Reshaping a nanobody for an arginine-rich site on a Streptomyces protein

An arginine projects from a helix of the target, and the starting nanobody gathers around it with a salt bridge, hydrogen bonds and a leucine laid against it. The target is a helicase associated domain-containing protein from an unclassified Streptomyces, and the sequence used here may be a single domain of it. All the structures and binding effects that follow are predicted by computation, and none is measured in a laboratory.

The target sequence is: MKASITRALADARLDDARQYRAAHGHLDPPAPTVVNGRRLDAWIRVQRARRHLGRLTPQQITALDELAIRW

The starting nanobody is: QVQLVESGGGLVQAGASLRLSCAASGSISTSGFIVMGWYRQAPGKQRELVAAIDVNDGVTNYADSVKGRFTISRDRAKNMVYLQMNSLKPEDTAVYYCNFLSYYGGIYQDSWGQGTQVTVSS

In silico complex, binder last:
């Protein structure tokens, strides 16, 4: 029943991004930006690096594209 | 934290080559997701990624504008990252910055060097 800890953590970070986008109309938080106790700006920086190195799945890319991430 | 020092910039003519070096020192993480890279910023423009390398497995990525001309490499033993820049063009003119990015267990490091100027004349 319980989602894996890795999946649950990924869902929480994506939810942080959704909350920020809803509040600000974009997904370009300045450093530092903390949402729900987590550094959203840092996490986005890591997602860009992971995308550039081929580490993101198509589903992860699509979810972030829908939030207007800039790659 | 990690300190980065770039070197190797200069003024060259179009078609020339340069090799940039980035020396990393300090508390360098060896666990988790670790990426070093080169970014560049021309006057009036946003800083853009040029090349990145995963420090652990050596996988690389390049901006389309530099593919085939630039090569990023690392020397893990010396904590060095290099950018070999061949067939330089005037549009490559920028300040080049080295970056160290790591992420492990919610711990984030994002360090930048001071930059090194590359100027390519026609």
């Amino acid at each position: 029943m319980k989602a894996s800890i890795t999946r649950a953590l990924a869902d929480a970070r994506l939810d942080d991004a959704r909350q920020y986008r809803a509040a600000h109309g974009h997904l370009d938080p300045p450093a530092p930006t903390v949402v729900n106790g987590r550094r959203l700006d840092a996490w986005i920086r890591v997602q860009r690096a992971r995308r550039h190195l081929g580490r993101l799945t198509p589903q992860q890319i699509t979810a972030l594209d829908e939030l207007a991430i800039r790659w | 934290q990690v300190q980065l020092v770039e070197s190797g910039g200069g003024l060259v003519q179009a078609g020339a080559s340069l090799r940039l070096s980035c020396a990393a020192s300090g508390s360098i993480s060896t666990s988790g997701f670790i990426v070093m890279g080169w970014y560049r910023q021309a006057p009036g423009k946003q800083r853009e990624l040029v090349a990145a390398i995963d420090v652990n497995d050596g996988v690389t990525n390049y901006a389309d504008s530099v593919k085939g001309r630039f090569t990023i490499s690392r020397d893990r033993a010396k904590n060095m990252v290099y950018l070999q820049m061949n067939s330089l063009k005037p549009e490559d003119t920028a300040v080049y910055y080295c970056n160290f990015l790591s992420y492990y267990g919610g711990i984030y490091q994002d360090s930048w060097g001071q930059g090194t100027q590359v100027t390519v004349s026609s």

Residues are numbered sequentially along each chain, without an antibody numbering scheme. That arginine is the target's R45, which shares a helical surface with the nonpolar V46, A49 and L53, with more arginines close by. In each trial a script makes an edit to the baseline, meaning the best design so far.

What does V59P do in the binder's CDR2? Predicted binding stays about the same, and the edit is not kept. Valine only grazes the target's L53 and R55, whereas proline rests against R55, as the binder's D57 now also does. However, the binder's N61 loses its hydrogen bond to the backbone of target H52, so the gains and the loss may cancel.

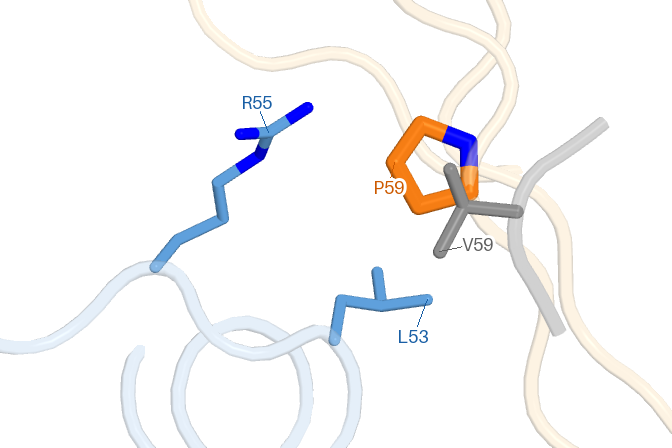
V59P is shown with the old side chain in gray, the new one in orange and the target's L53 and R55 in blue. Dashes in these pictures mark polar contacts in a single prediction; the text goes by what most predictions agree on, which may be fewer bonds.

How does Y103E fare in CDR3? It is expected to enhance affinity greatly, and it becomes part of the baseline. Tyrosine hydrogen-bonds to the target's R13 and leans on V46. Glutamate keeps the V46 contact and trades the hydrogen bond for a salt bridge with target R50. Meanwhile the binder's Y108 picks up a hydrogen bond to R13 and settles against the target's R39 and W43. An acid suits such a positive surface, though the improved seating of Y108 may contribute too.

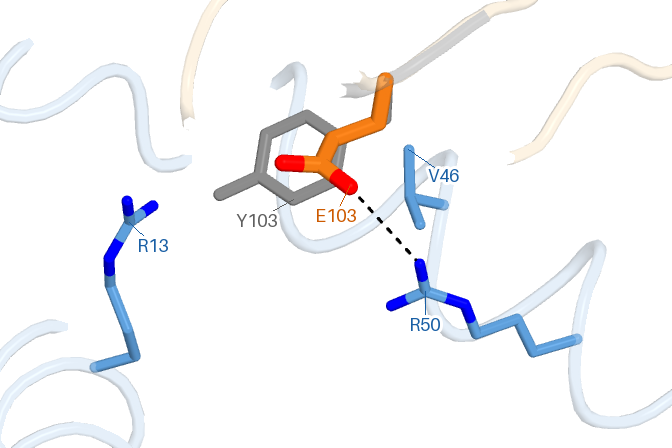
Y103E is shown with the target's R13, V46 and R50.

What about L101K, also in CDR3? This variant is a far poorer predicted binder. Leucine lies against the target's R45 and V46, while the lysine version yields no reliable binding arrangement, so its contacts are unknown. A positive charge beside R45 is a plausible source of trouble, as is the loss of a nonpolar partner for V46.

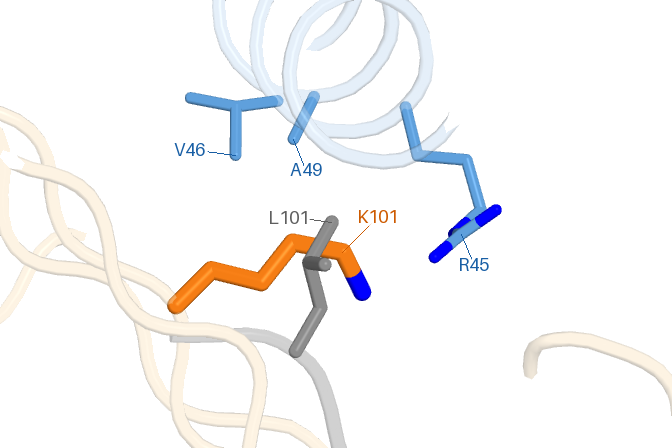
L101K appears beside the target's R45, V46 and A49.

What happens with N99L at the base of CDR3? The predicted effect is strongly negative. Asparagine hydrogen-bonds to the target's R45, which a leucine side chain cannot do despite its similar size. The variant cannot be placed on the target with confidence, so blaming the missing bond is an inference.

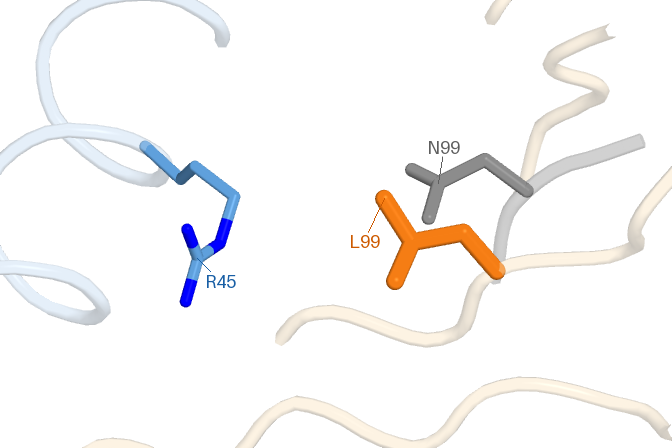
N99L is drawn with the target's R45.

How does the design respond to F33L in CDR1? Expected affinity falls sharply. Phenylalanine spreads across the target's V46, A49, R50 and L53, covering the nonpolar middle of the site. No dependable complex emerges with leucine, which is also hydrophobic but probably lacks the breadth to stand in for the ring.

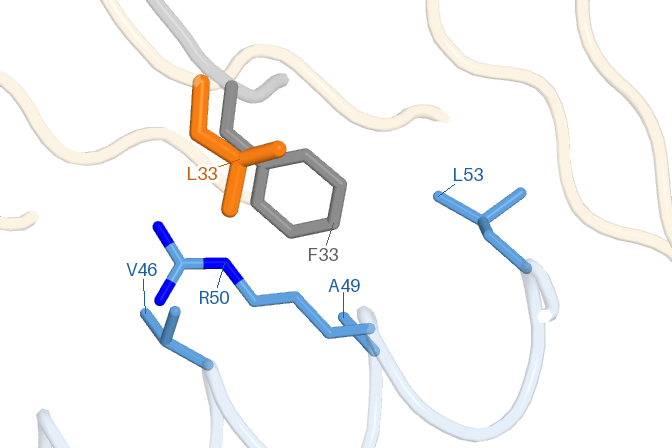
F33L is shown among the target's V46, A49, R50 and L53.

Does D110L, late in CDR3, make a difference? It does, giving a poorer predicted binder. Aspartate forms a salt bridge with the target's R45. Leucine still touches that arginine but cannot balance its charge, and the hydrogen bond from the binder's N99 to R45 disappears too. Simple contact seems an inadequate substitute for these polar interactions.

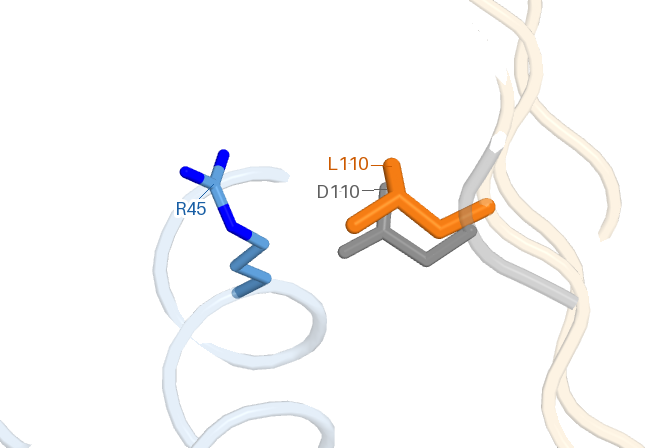
D110L appears next to the target's R45.

What follows from swapping aromatic rings with Y108W in CDR3? The edit is expected to reduce affinity greatly. In the baseline, tyrosine nestles among the target's R39, A42, W43 and V46 and hydrogen-bonds to R13. The tryptophan variant has no trustworthy modelled position on the target. Its larger ring, with no hydroxyl, may be unable to reproduce that combination of fit and bonding.

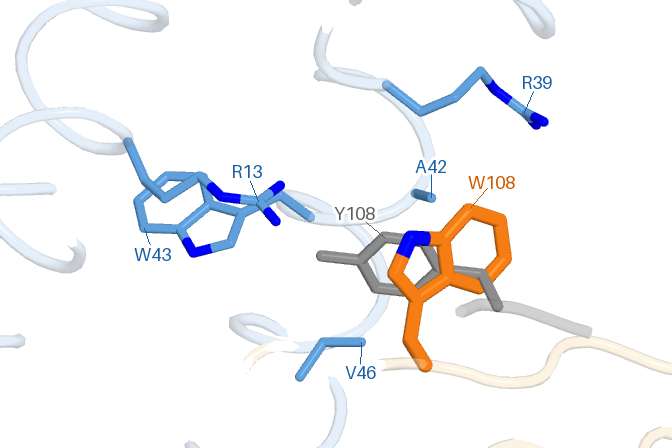
Y108W is drawn with the target's R13, R39, A42, W43 and V46.

Where does N61T in CDR2 lead? The variant is a better predicted binder, and the baseline now carries Y103E+N61T. Before this edit, asparagine touches the target's H52 but lacks the hydrogen bond it makes in the starting design. Threonine bonds to the H52 backbone and rests against both H52 and L53. With a hydroxyl and a methyl group, it seems well matched to a spot where polar backbone lies beside a nonpolar side chain.

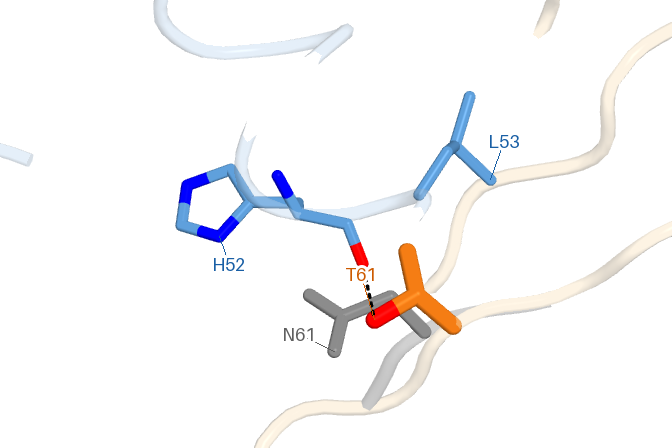
N61T is shown beside the target's H52 and L53.

How does an acid do in CDR3 with L101E? The predicted effect is strongly negative. Leucine's contacts with the target's R45 and V46 give way to a complex too uncertain to interpret. Glutamate might look like a natural partner for R45, but both charges have now fared badly here, which suggests that nonpolar contact is what this position supplies.

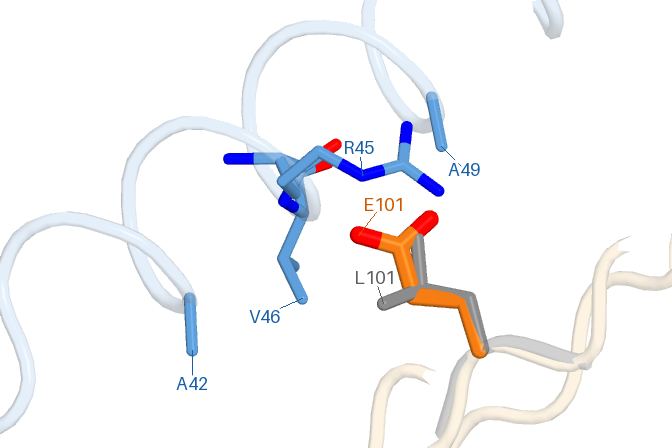
L101E, with the variant laid onto the earlier design's pose, is shown with the target's A42, R45, V46 and A49.

What comes of Q109Y in CDR3? The result is a much poorer predicted binder. Neither glutamine nor tyrosine makes lasting contact with the target, so the contacts do not explain the drop. An effect on the shape of the loop, between the binder's Y108 and D110, is only a possibility.

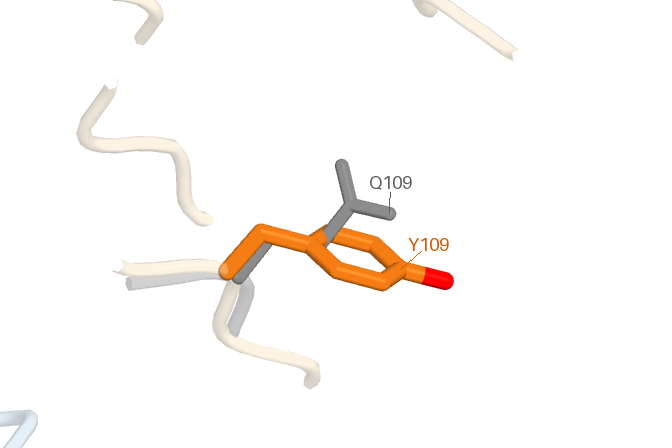
Q109Y is shown with no target residue close enough to be drawn.

What is the effect of D54F in CDR2? It is expected to reduce affinity by a large margin. Aspartate makes a salt bridge with R55 in a target loop, as does the binder's D57. Phenylalanine offers no negative charge, which may be why the variant finds no convincing placement on the target.

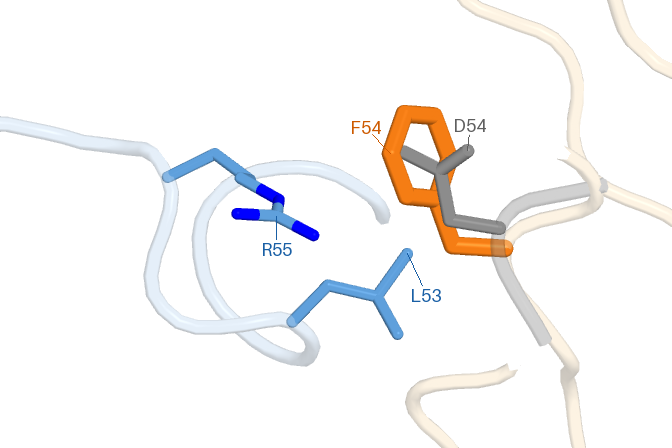
D54F appears with the target's L53 and R55.

And D54R at the same position? This too is a far poorer predicted binder, with no reliable structure of the complex. The edit removes the acid that pairs with the target's R55 and substitutes a like charge. Together, the two replacements suggest that losing the aspartate is costly even without added repulsion.

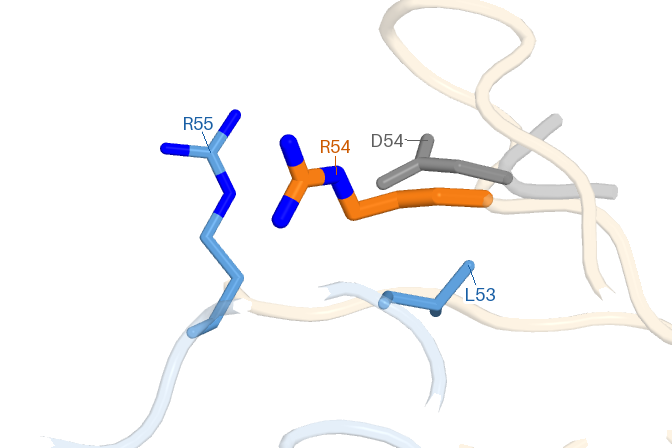
D54R is drawn with the target's L53 and R55.

How does V35L in CDR1 turn out? Predicted binding is much weaker. Both valine and leucine touch the target's L53, but elsewhere the binder's E103 loses contact with target V46, and its Y108 with target R39. The longer side chain may nudge the nanobody enough to loosen CDR3, a reminder that a conservative edit can act at a distance.

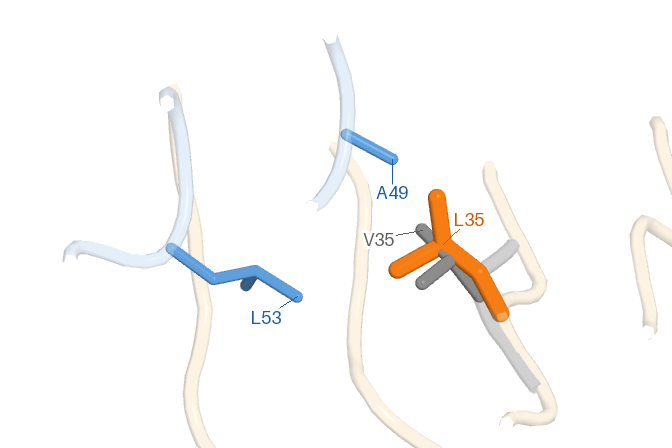
V35L is shown next to the target's A49 and L53.

What does G106Y bring to CDR3? The predicted effect is positive, and the baseline becomes Y103E+N61T+G106Y. Glycine only brushes the target's R13, whereas tyrosine lies against both R13 and R38. R13 also gains a salt bridge with the binder's E103 and a hydrogen bond with the backbone of the binder's G105. Aromatic rings sit well against arginine's flat charged group, and this one may help hold R13 where other partners can reach it.

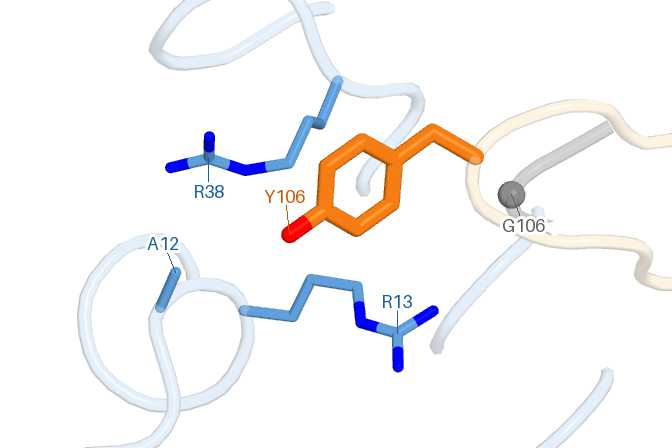
G106Y appears with the target's A12, R13 and R38.

What if a CDR3 side chain shrinks, as in Y108V? The edit is expected to reduce affinity. Valine keeps only the contact with target A42, giving up R39, W43, V46 and the hydrogen bond to R13. The links from the binder's E103 and G105 to R13 vanish too, and its Y106 trades resting on R13 for a backbone hydrogen bond. Y108 therefore appears to support its neighbours as well as its own contacts.

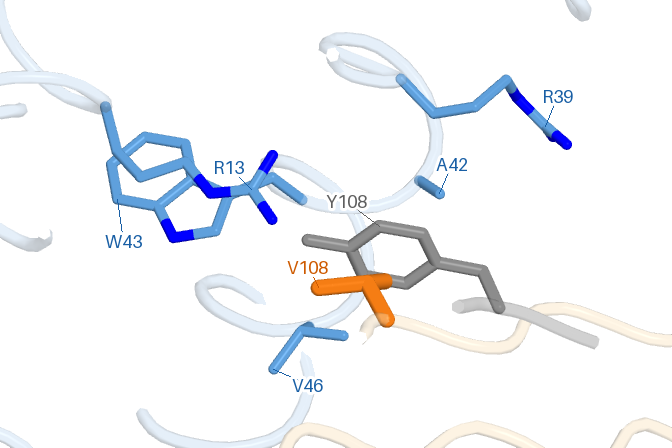
Y108V is shown among the target's R13, R39, A42, W43 and V46.

What if one grows instead, as in L101W? The variant is a far poorer predicted binder. Tryptophan keeps leucine's contact with target V46 but touches A42 in place of R45. The binder's F33 leaves the target's V46, A49 and L53 and meets R55, while framework Y39 comes against target R45. The bulky ring seems to shift the whole interface, so position 101 probably needs the proper size as well as nonpolar character.

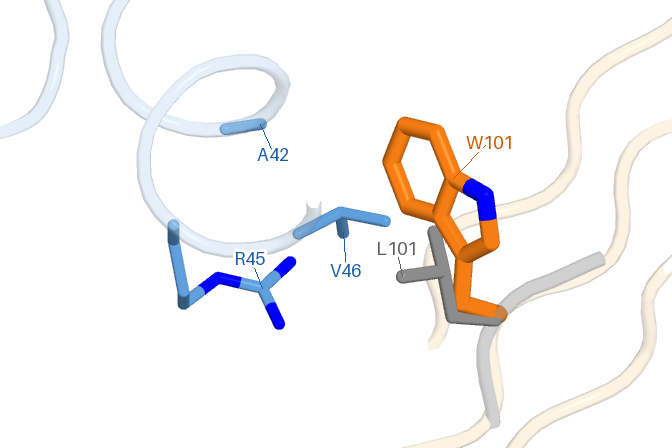
L101W, with the old binder laid onto the new pose, is shown with the target's A42, R45 and V46.

How does N99T in CDR3 compare with the baseline? Its predicted effect is negative. Asparagine's hydrogen bond to the target's R45 is lost, and threonine hardly reaches that residue. The binder's D110 now presses against R45 but also sits near the like-charged D41 of the target. Threonine is polar but shorter, so this result and N99L suggest that both reach and hydrogen bonding matter here.

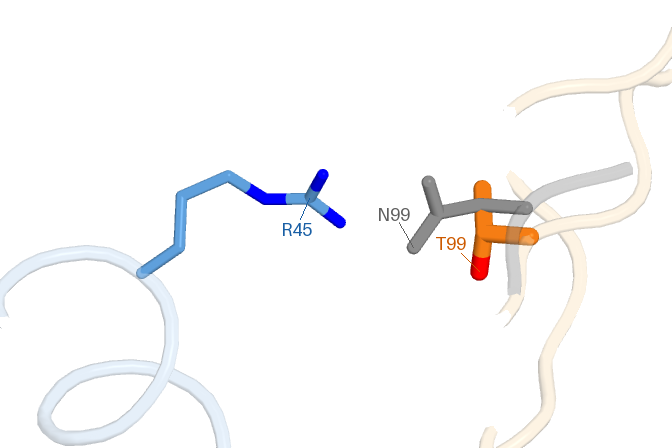
N99T is drawn beside the target's R45.

The best design overall is Y103E+N61T+G106Y, a far better predicted binder than the starting nanobody, with a confidently modelled interface. Its sequence is: QVQLVESGGGLVQAGASLRLSCAASGSISTSGFIVMGWYRQAPGKQRELVAAIDVNDGVTTYADSVKGRFTISRDRAKNMVYLQMNSLKPEDTAVYYCNFLSEYGYIYQDSWGQGTQVTVSS

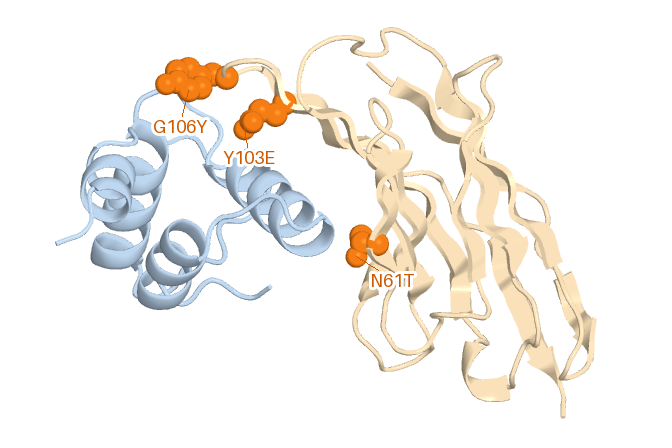
The final complex is shown with the target in pale blue, the binder in pale orange and the side chains changed by Y103E+N61T+G106Y as orange spheres.

The predictions favor a binder that covers this target's nonpolar helical patch with closely fitted side chains. On the nanobody, that means a broad aromatic ring at F33, a small branched residue at V35 and a medium hydrophobic one at L101. Tyrosine is preferred at 108 over both a larger ring and a smaller side chain, and threonine at 61 serves the target's H52 and L53 together. In the final model, framework L49 and W112 also touch target H52 and R45 respectively, though no trial tests them.

Around that patch, the predictions favor suitable partners for the target's arginines. The binder's N99 and D110 supply a hydrogen bond and an acid for R45, its D54 and D57 pair with R55, its E103 bridges to R13 and R50, and its Y106 lays a ring against R13 and R38. The changes to avoid are removing the acid at binder position 54 or 110, losing the hydrogen bond at 99, putting either charge at 101, shrinking 33, and adding bulk at 35 or 101. Tyrosine at 109 is also disfavored, even though that position makes no steady contact with the target.